Tuning a minibinder against a bacterial four helix bundle protein

The binder covers a mostly helical surface of its target, a bacterial four helix bundle protein. Aromatic side chains and leucines give this surface a nonpolar stretch, with a histidine, a glutamate and several lysines alongside. The starting design, a 68-residue minibinder, lays its second and third helices against it. All structures and binding effects described here are model predictions, not experimental findings.

Target sequence: MEQETGRNIADRLIDFAVGVIDLSEVLPSSFLGNHIGCQITRSATSAGANYEEARGAESKADFIHKLGVALKELKESRYWLKLISKTKICKTDTKIAVLQGECEELCAIIGKSIITTKR

Starting design: SEEFEALRRRYERYAPRVTTLEELLELLMGFQEFEQRASFTPAEQAAFEAMLDALAEAYRAIQAREQQ

A model of the two together, with the target as the first chain:
């Protein structure tokens, strides 16, 4: 609640992964498009999975670790989104910007959760 | 920062030599680890973005040549 202003984070991570999957399906069937599509799909879905594992963590240290992995995967997704935008391999500027904005917010939320938990 | 100067040296050494999409992808993959860092100053972050812009332009040039 204190760090979230709407839907729960698990649902937002699922929606982010779905948006990434949809984006990957419109990437060109080229060397770079196939590589980025594969990588961003893996990282975006992994972020959500690791967040769910954090919710079931057996200790504070395990929780922090799982959130750290989720954050790492979101930062990888952020890099691939940035690259898609800069290389212009896809003409869907509005969808990319929405995903970039959500990715930044999720990174900030999970990063703050890690800091808060360590207190 | 030492991390940024390492990135700049890598860019200056390898970017002019890139001639294939495979080489470009390898260089772009090597830059991913710097996206995961939070240590860049605003000026360093801007320079990193400029390097990525230049590599994106190289991508388009290589792609156009290979589709000729």
């Amino acid at each position: 609640m204190e760090q979230e202003t709407g839907r729960n984070i698990a649902d937002r991570l699922i929606d982010f992964a779905v948006g990434v999957i949809d984006l990957s399906e419109v990437l060109p069937s080229s060397f770079l498009g196939n590589h980025i599509g594969c990588q961003i799909t893996r990282s975006a879905t992994s972020a959500g999975a690791n967040y769910e594992e954090a919710r079931g963590a057996e200790s504070k240290a395990d929780f922090i670790h799982k959130l750290g992995v989720a954050l790492k995967e979101l930062k990888e997704s952020r890099y691939w989104l940035k690259l898609i935008s800069k290389t212009k391999i896809c003409k869907t500027d509005t969808k990319i910007a929405v995903l970039q904005g959500e990715c930044e917010e999720l990174c900030a939320i999970i990063g703050k959760s890690i800091i808060t938990t360590k207190r | 920062s030492e991390e940024f100067e390492a990135l700049r040296r890598r860019y200056e050494r390898y970017a002019p030599r890139v001639t294939t999409l495979e080489e470009l992808l390898e260089l772009l993959m090597g830059f991913q680890e710097f996206e995961q860092r939070a240590s860049f100053t605003p000026a360093e972050q801007a320079a990193f973005e400029a390097m990525l812009d230049a590599l994106a332009e190289a991508y388009r040039a290589i792609q156009a040549r290979e589709q000729q």

Each trial makes substitutions in the template, meaning the best design so far, and is compared with it. Substitutions are always in the binder, and residues of the target are labelled as such.

1. Q: What happens on changing glutamate 22 to aspartate, alanine 56 to glycine and arginine 60 to leucine? A: The predicted effect is strongly negative, and the starting design remains the template. In it, Glu22 on helix 2 rests against target Phe31. On helix 3, Ala56 touches target Lys86 and Thr87, and Arg60 hydrogen bonds to the backbone of that lysine. The variant cannot be placed reliably, so its contacts are unknown. Glycine may loosen helix 3, but no single substitution can be blamed.

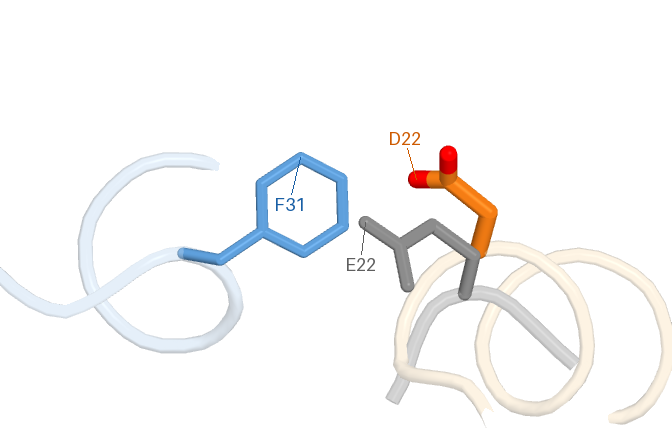
Glutamate 22 to aspartate beside target Phe31, with the old side chain in gray, the new one in orange and the target in blue. Here and below, any dashes link polar atoms that lie close in one sampled model; the description keeps to bonds found in a majority of the models.

2. Q: What about alanine 38 to valine with arginine 60 to histidine? A: This is expected to be a stronger binder, and it becomes the template. His60 lies against target Thr87 and hydrogen bonds to its backbone, replacing the arginine's bond to target Lys86. Loop position 38 has no lasting target contact before or after. Elsewhere, binder Phe48 meets target Tyr79, while binder Glu35 loses its packing there and its salt bridge to target Arg78. Histidine may fit this edge better, though an indirect contribution from Val38 is possible.

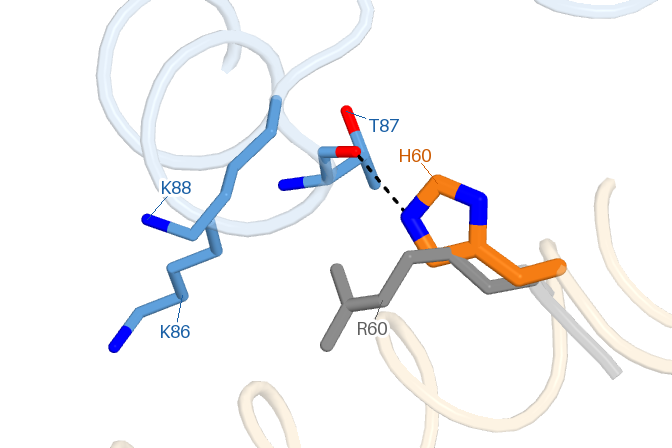
Arginine 60 to histidine, with target Lys86, Thr87 and Lys88.

3. Q: How does the design respond to leucine 21 to glutamine and leucine 25 to valine? A: The predicted effect is positive, and both helix 2 substitutions carry forward. Gln21 keeps the leucine's contact with target Phe31 and adds hydrogen bonding to the backbone of target Phe31 and Leu32, which a hydrocarbon side chain cannot offer. Val25 still touches target Phe31 and His35 and now meets target Leu32 too. A polar anchor beside a compact nonpolar residue seems to suit this patch.

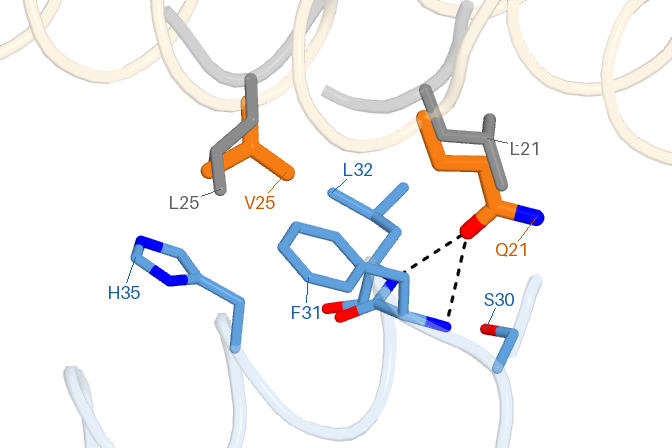
Leucine 21 to glutamine and leucine 25 to valine, with target Ser30, Phe31, Leu32 and His35.

4. Q: What follows from leucine 28 to tryptophan and phenylalanine 31 to leucine? A: A weaker binder is expected, so the template stays. In mid helix 2, Trp28 keeps the backbone hydrogen bond with target Tyr79 and the contact with target Leu83, and also reaches target Leu32 and Thr87. Binder Leu31, however, only grazes the tyrosine that the phenylalanine lay against. Lost aromatic packing may outweigh the added contacts, or the tryptophan may be too bulky.

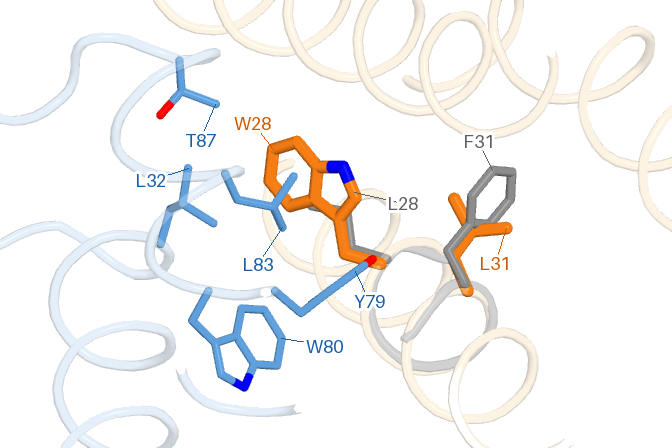
Leucine 28 to tryptophan and phenylalanine 31 to leucine, with target Leu32, Tyr79, Trp80, Leu83 and Thr87.

5. Q: What is the effect of glutamine 21 to valine with glutamate 49 to glutamine? A: It is predicted to be strongly negative, and neither is kept. No dependable bound arrangement emerges. In the template, Glu49 on helix 3 forms salt bridges with target Lys82 and Lys86, and glutamine lacks the necessary charge. Valine likewise cannot make the side-chain hydrogen bonds of Gln21, so the variant plausibly gives up polar anchors on both helices.

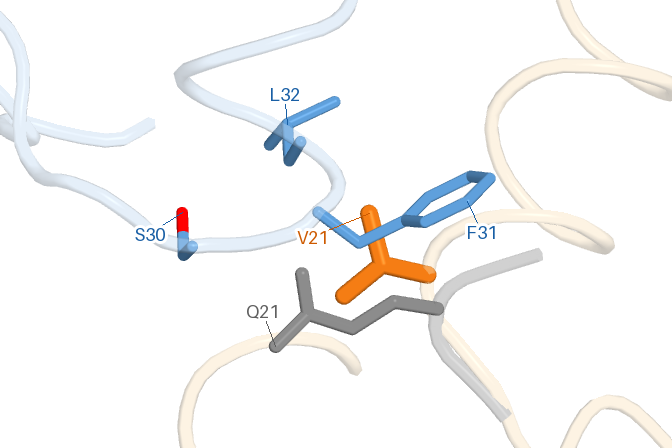
Glutamine 21 to valine, laid onto the earlier design's pose, with target Ser30, Phe31 and Leu32.

6. Q: And glutamine 21 to leucine with glutamate 49 to tryptophan? A: This is expected to be a much weaker binder, and the template stands. Its position on the target is uncertain. Earlier designs docked with Leu21, so suspicion falls more on Trp49, which puts a large neutral ring where a carboxylate paired with target Lys82 and Lys86. The trial does not separate the two effects.

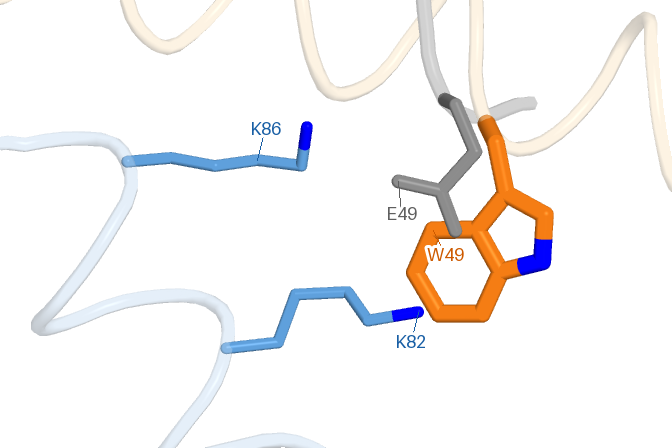
Glutamate 49 to tryptophan, with target Lys82 and Lys86.

7. Q: How do valine 25 to histidine and phenylalanine 31 to tyrosine fare? A: The predicted effect is large and negative, and both are dropped. His25 retains the valine's neighbours, target Phe31, Leu32 and His35, and Tyr31 stays against target Tyr79. Binder Gln21, though, loses its hydrogen bond to the target Phe31 backbone, binder Met29 trades target His35 for Gln39, and binder Gln36 gains packing against target Lys72. The larger, more polar histidine may nudge helix 2 out of its seat, although the tyrosine's hydroxyl could also cost something.

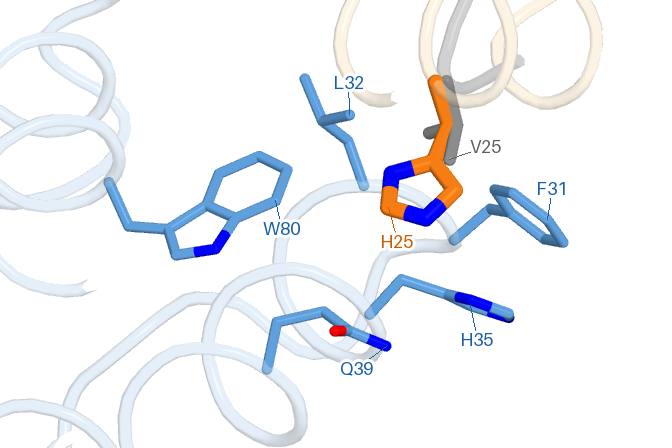
Valine 25 to histidine, with target Phe31, Leu32, His35, Gln39 and Trp80.

8. Q: What comes of glutamate 22 to isoleucine, leucine 28 to arginine and phenylalanine 31 to valine? A: A far weaker binder is expected, leaving the template unchanged. The original residues touch target Phe31, Leu83 and Tyr79, respectively, whereas the variant has no trustworthy placement. Arginine brings a charge to a nonpolar spot and valine removes an aromatic ring, and either could undermine the middle of the interface.

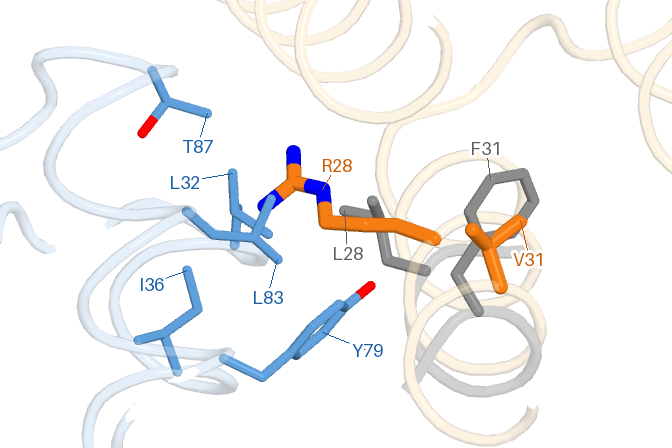
Leucine 28 to arginine and phenylalanine 31 to valine, laid onto the earlier design's pose, with target Leu32, Ile36, Tyr79, Leu83 and Thr87.

9. Q: What about glutamine 21 to valine, alanine 56 to methionine and glutamine 63 to histidine? A: The predicted effect is strongly negative, and none carries forward. The modelled complex is too uncertain to supply contacts. Val21 lacks the amide that bonded to the target backbone, and Met56 may crowd target Lys86 and Thr87, where alanine fits. Position 63, late in helix 3, has no consistent target contact in the template.

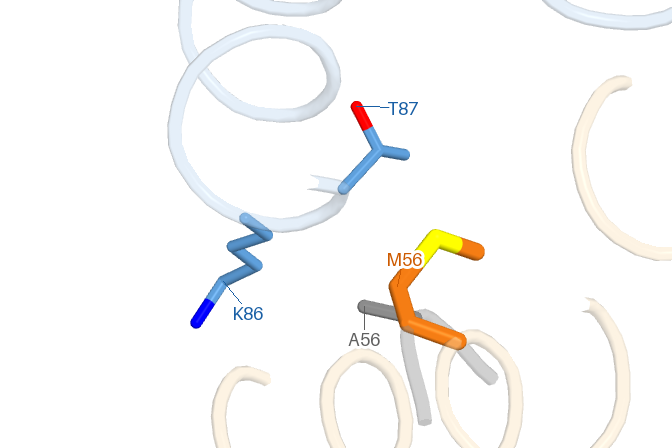
Alanine 56 to methionine, with target Lys86 and Thr87.

10. Q: What happens with methionine 29 to glutamate, glutamine 32 to lysine and phenylalanine 34 to valine? A: The result is expected to be a stronger binder, and all three helix 2 substitutions enter the template. Glu29 keeps the methionine's packing against target His35 and Trp80 and adds a hydrogen bond to the histidine. Lys32 stays against target Glu76 and Tyr79, reaches target Trp80 and forms a salt bridge with that glutamate. Position 34 still has no regular target contact, while binder Gln36 gains packing against target Lys72. Adding polar partners without losing packing probably helps, but the credit belongs to the set.

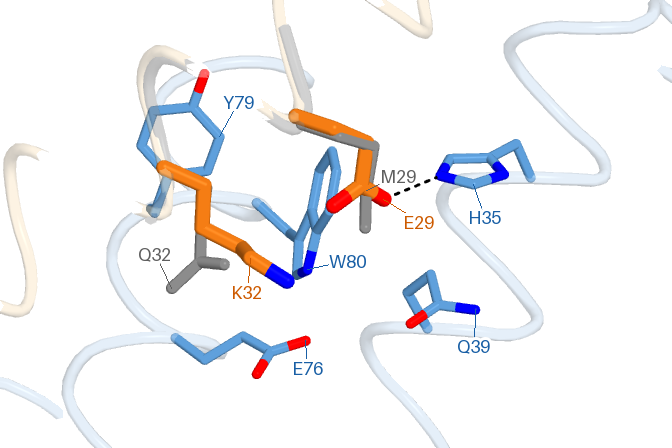
Methionine 29 to glutamate and glutamine 32 to lysine, with target His35, Gln39, Glu76, Tyr79 and Trp80.

11. Q: How does helix 3 take leucine 52 to tyrosine and aspartate 53 to glutamine? A: The predicted effect is strongly negative, so the template is retained. Tyr52 adds target Leu83 to the leucine's contacts with target Tyr79, Lys82 and Lys86. Neutral Gln53 only brushes target Lys86, the aspartate's salt bridge partner. Binder Gln36, Phe48 and Glu49 also lose packing against target Lys72, Tyr79 and Lys82, respectively. The tyrosine may act as a wedge, compounding the lost charge pair.

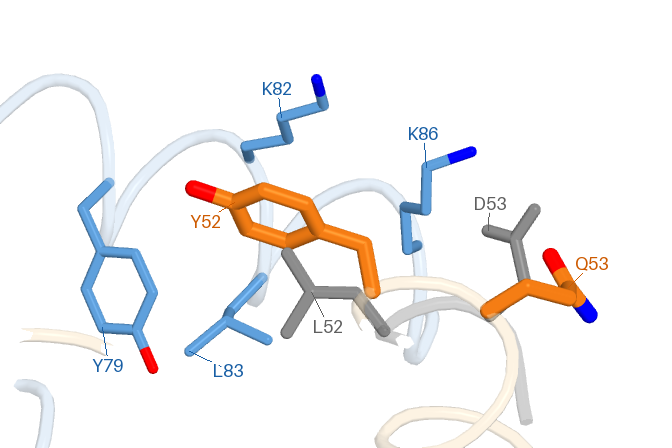
Leucine 52 to tyrosine and aspartate 53 to glutamine, with target Tyr79, Lys82, Leu83 and Lys86.

12. Q: What do valine 18 to alanine, glutamate 35 to alanine and glutamine 36 to valine do? A: The predicted effect is roughly neutral, and the template stays. Loop position 18 has no sustained target contact either way. On helix 2, Ala35 gives up a salt bridge with target Lys82 and just skims target Tyr79. Val36 loses the hydrogen bond to the target Lys72 backbone but lies against target Lys72, Lys75 and Glu76. Binder Gln21 loses its bond to target Phe31, and binder Leu52 its contact with target Lys82. The new packing may offset these losses, or they may matter little.

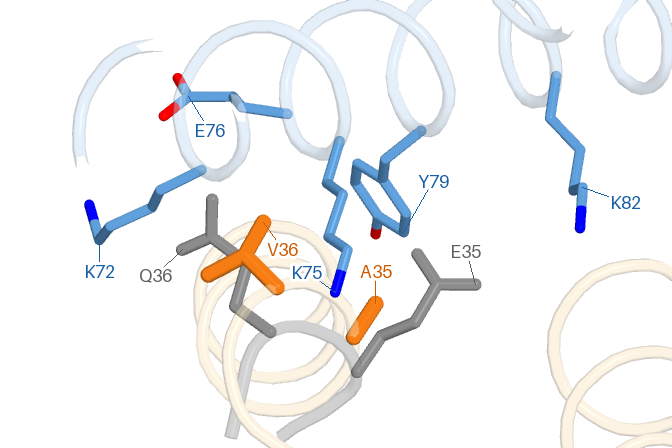
Glutamate 35 to alanine and glutamine 36 to valine, with target Lys72, Lys75, Glu76, Tyr79 and Lys82.

13. Q: What follows from glutamine 21 to phenylalanine, glutamate 22 to methionine and phenylalanine 48 to lysine? A: This is expected to be a much weaker binder and is set aside. Phe21 and Met22 still touch target Phe31, but the glutamine's hydrogen bonds are gone. On helix 3, Lys48 replaces packing against target Tyr79 with a positive charge near target Lys82, which probably repels it. Binder Val25, Glu29 and Leu52 also lose packing against target Leu32, His35 and Lys82, respectively.

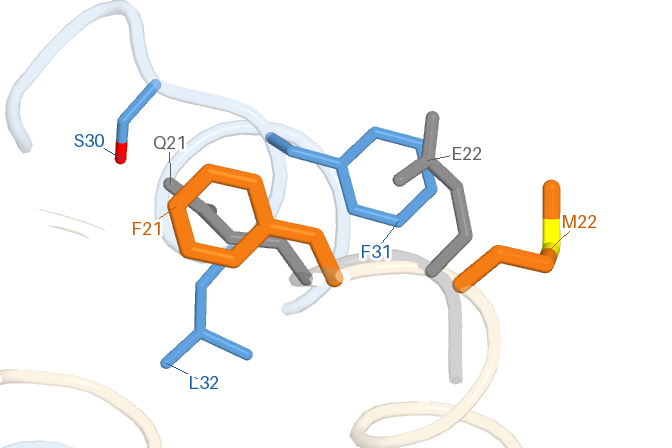
Glutamine 21 to phenylalanine and glutamate 22 to methionine, with target Ser30, Phe31 and Leu32.

14. Q: And glutamine 21 to tryptophan with glutamine 36 to tryptophan? A: The predicted effect is negative, and neither is adopted. Trp21 lies against target Phe31 and Leu32, and Trp36 against target Lys72 and Lys75, but neither keeps the glutamine's hydrogen bonding to the target backbone. Binder Val25 loses touch with target Leu32, and binder Glu33 approaches the similarly charged target Glu76. Extra ring surface apparently fails to compensate.

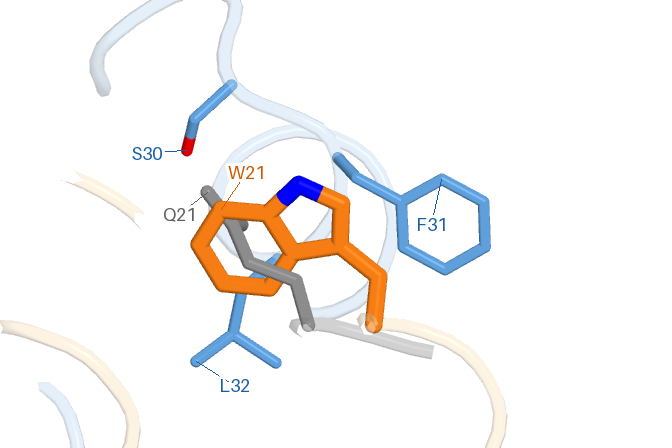
Glutamine 21 to tryptophan, with target Ser30, Phe31 and Leu32.

15. Q: How do glutamate 29 to phenylalanine and glutamate 49 to tryptophan fare? A: A much weaker binder is expected, and the template holds. The variant finds no convincing position, so only its chemistry can be read. Phe29 cannot reproduce the hydrogen bond to target His35, nor Trp49 the salt bridges to target Lys82 and Lys86. Either loss could contribute.

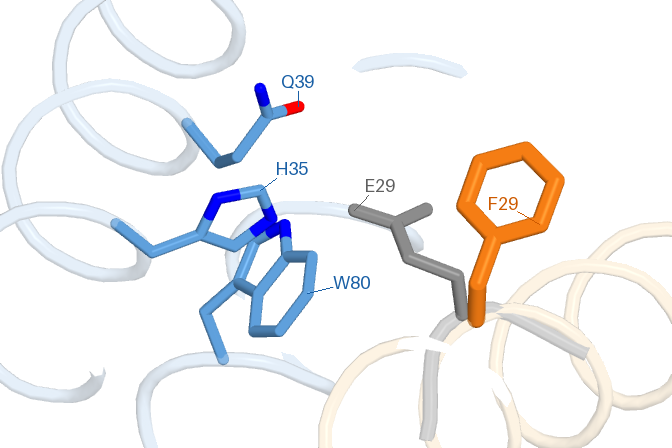
Glutamate 29 to phenylalanine, with target His35, Gln39 and Trp80.

16. Q: What is the effect of glutamate 49 to aspartate with glutamine 67 to alanine? A: Predicted binding is about the same, so the template is kept. The shorter Asp49 retains the salt bridge with target Lys82 but loses the packing there and the bridge to target Lys86. Position 67, near the binder's end, makes no persistent contact in either form, and binder Gln36 loses packing against target Lys72. A negative charge near target Lys82 may be most of what position 49 needs to supply.

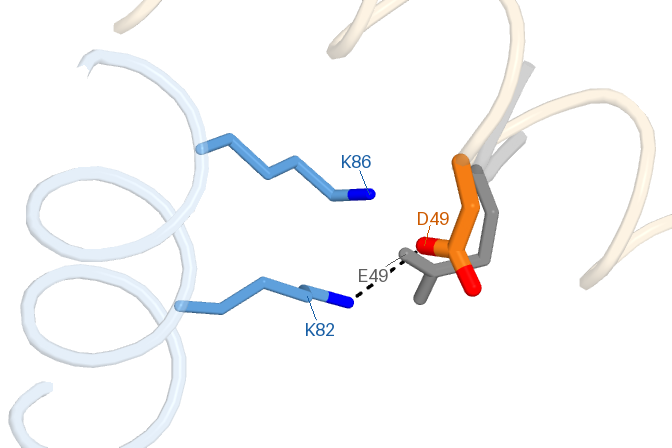
Glutamate 49 to aspartate, with target Lys82 and Lys86.

17. Q: What comes of glutamate 29 to methionine, glutamine 36 to serine and histidine 60 to arginine? A: The predicted effect is large and negative, and all three are discarded. Met29 touches target His35 and Trp80 without the glutamate's hydrogen bond. Ser36 scarcely reaches target Lys72, and Arg60 bonds to the backbone of target Lys86 instead of Thr87. Binder Leu52 also leaves target Lys82. Positions 29 and 60 revert here to their starting residues, so the result fits a useful role for Glu29 and His60 without isolating either.

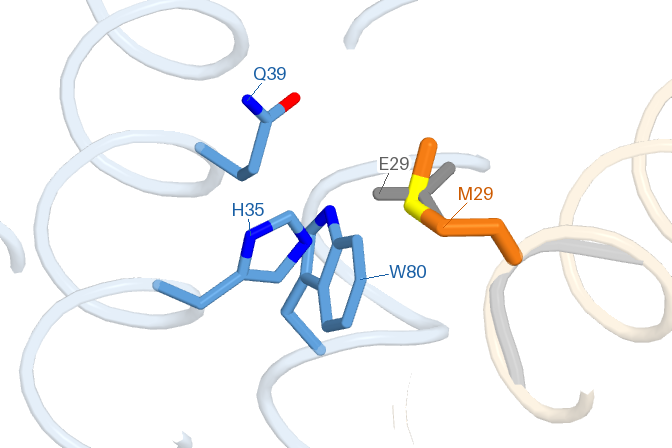
Glutamate 29 to methionine, with target His35, Gln39 and Trp80.

18. Q: What about valine 25 to isoleucine with glutamate 29 to tryptophan? A: This is expected to be a far weaker binder, and the template remains. Ile25 touches the same target residues as valine. Trp29 lies against target Gln39 and Trp80 and abandons target His35. Binder Gln21 loses its bond to the target Phe31 backbone, though binder Tyr59 gains one to target Ser30. Added bulk on successive turns may push helix 2 out of register.

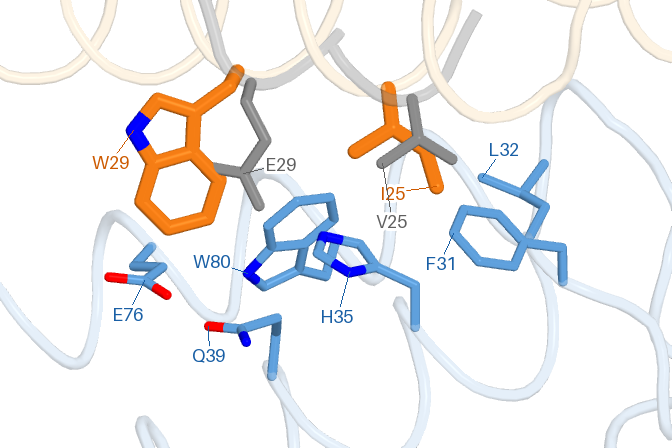
Valine 25 to isoleucine and glutamate 29 to tryptophan, with target Phe31, Leu32, His35, Gln39, Glu76 and Trp80.

19. Q: How does the design respond to glutamate 22 to leucine and leucine 52 to valine? A: The predicted effect is negative, and neither is kept. Leu22 rests against target Phe31 as glutamate did. Val52 keeps contact with target Lys86 but loses target Tyr79 and Lys82, while binder Asp53 gains packing against target Lys86. Valine's shorter reach and lower helix preference offer a likely explanation, although Leu22 may contribute.

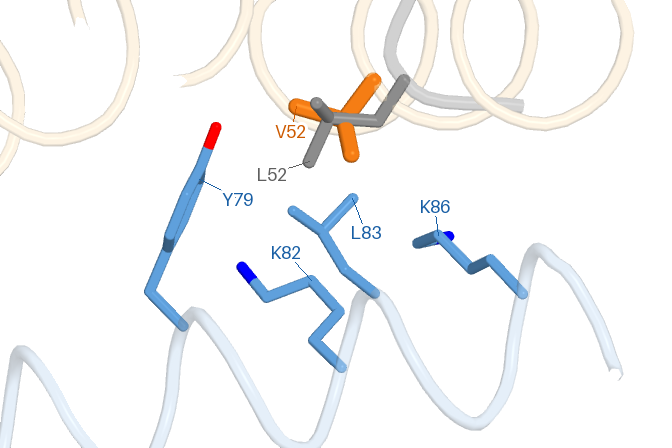
Leucine 52 to valine, with target Tyr79, Lys82, Leu83 and Lys86.

The best design overall comes from trial 10 and carries Gln21, Val25, Glu29, Lys32, Val34, Val38 and His60. It is expected to be a much stronger binder than the starting design, and its interface is predicted with confidence.

Final design: SEEFEALRRRYERYAPRVTTQEELVELLEGFKEVEQRVSFTPAEQAAFEAMLDALAEAYHAIQAREQQ

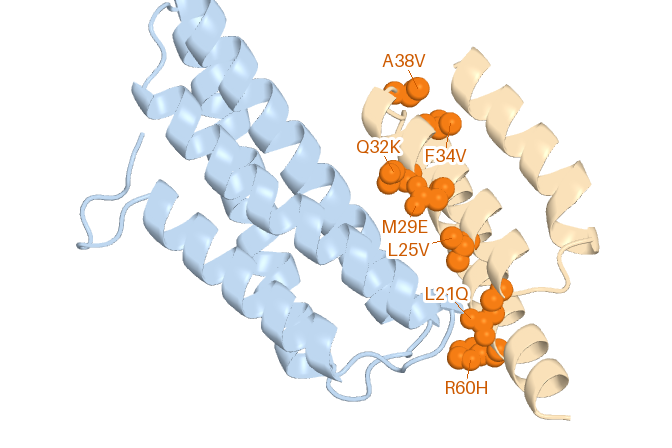
The whole final complex, with the target in pale blue, the binder in pale orange and side chains that differ from the start as orange spheres.

So what does this target want from a binder? Because substitutions come in groups, preferences at single positions are inferences. In the middle of the interface, the predictions favor nonpolar side chains of matched size: Leu28 against target Leu83, and binder Phe31, Phe48 and Leu52 around target Tyr79. Compact Val25 and Ala56 sit alongside, and binder Tyr59 covers target Leu32 and Ile89.

Around that core, they favor specific polar partners. These are Gln21 for the backbone of target Phe31 and Leu32, Glu29 for target His35, Lys32 for target Glu76, His60 for the backbone of target Thr87, and acidic residues at 49 and 53 for target Lys82 and Lys86. Position 49 appears to accept either acid, and positions 35 and 36 allow some variation.

The predictions argue against swapping the polar anchors at 21, 29 and 49 for large rings, enlarging 25 or 28, resizing Leu52, or placing positive charge at 28 or 48. They favor side chains that fit the space and meet the target's charges and hydrogen bonding groups over ones that merely touch more of it.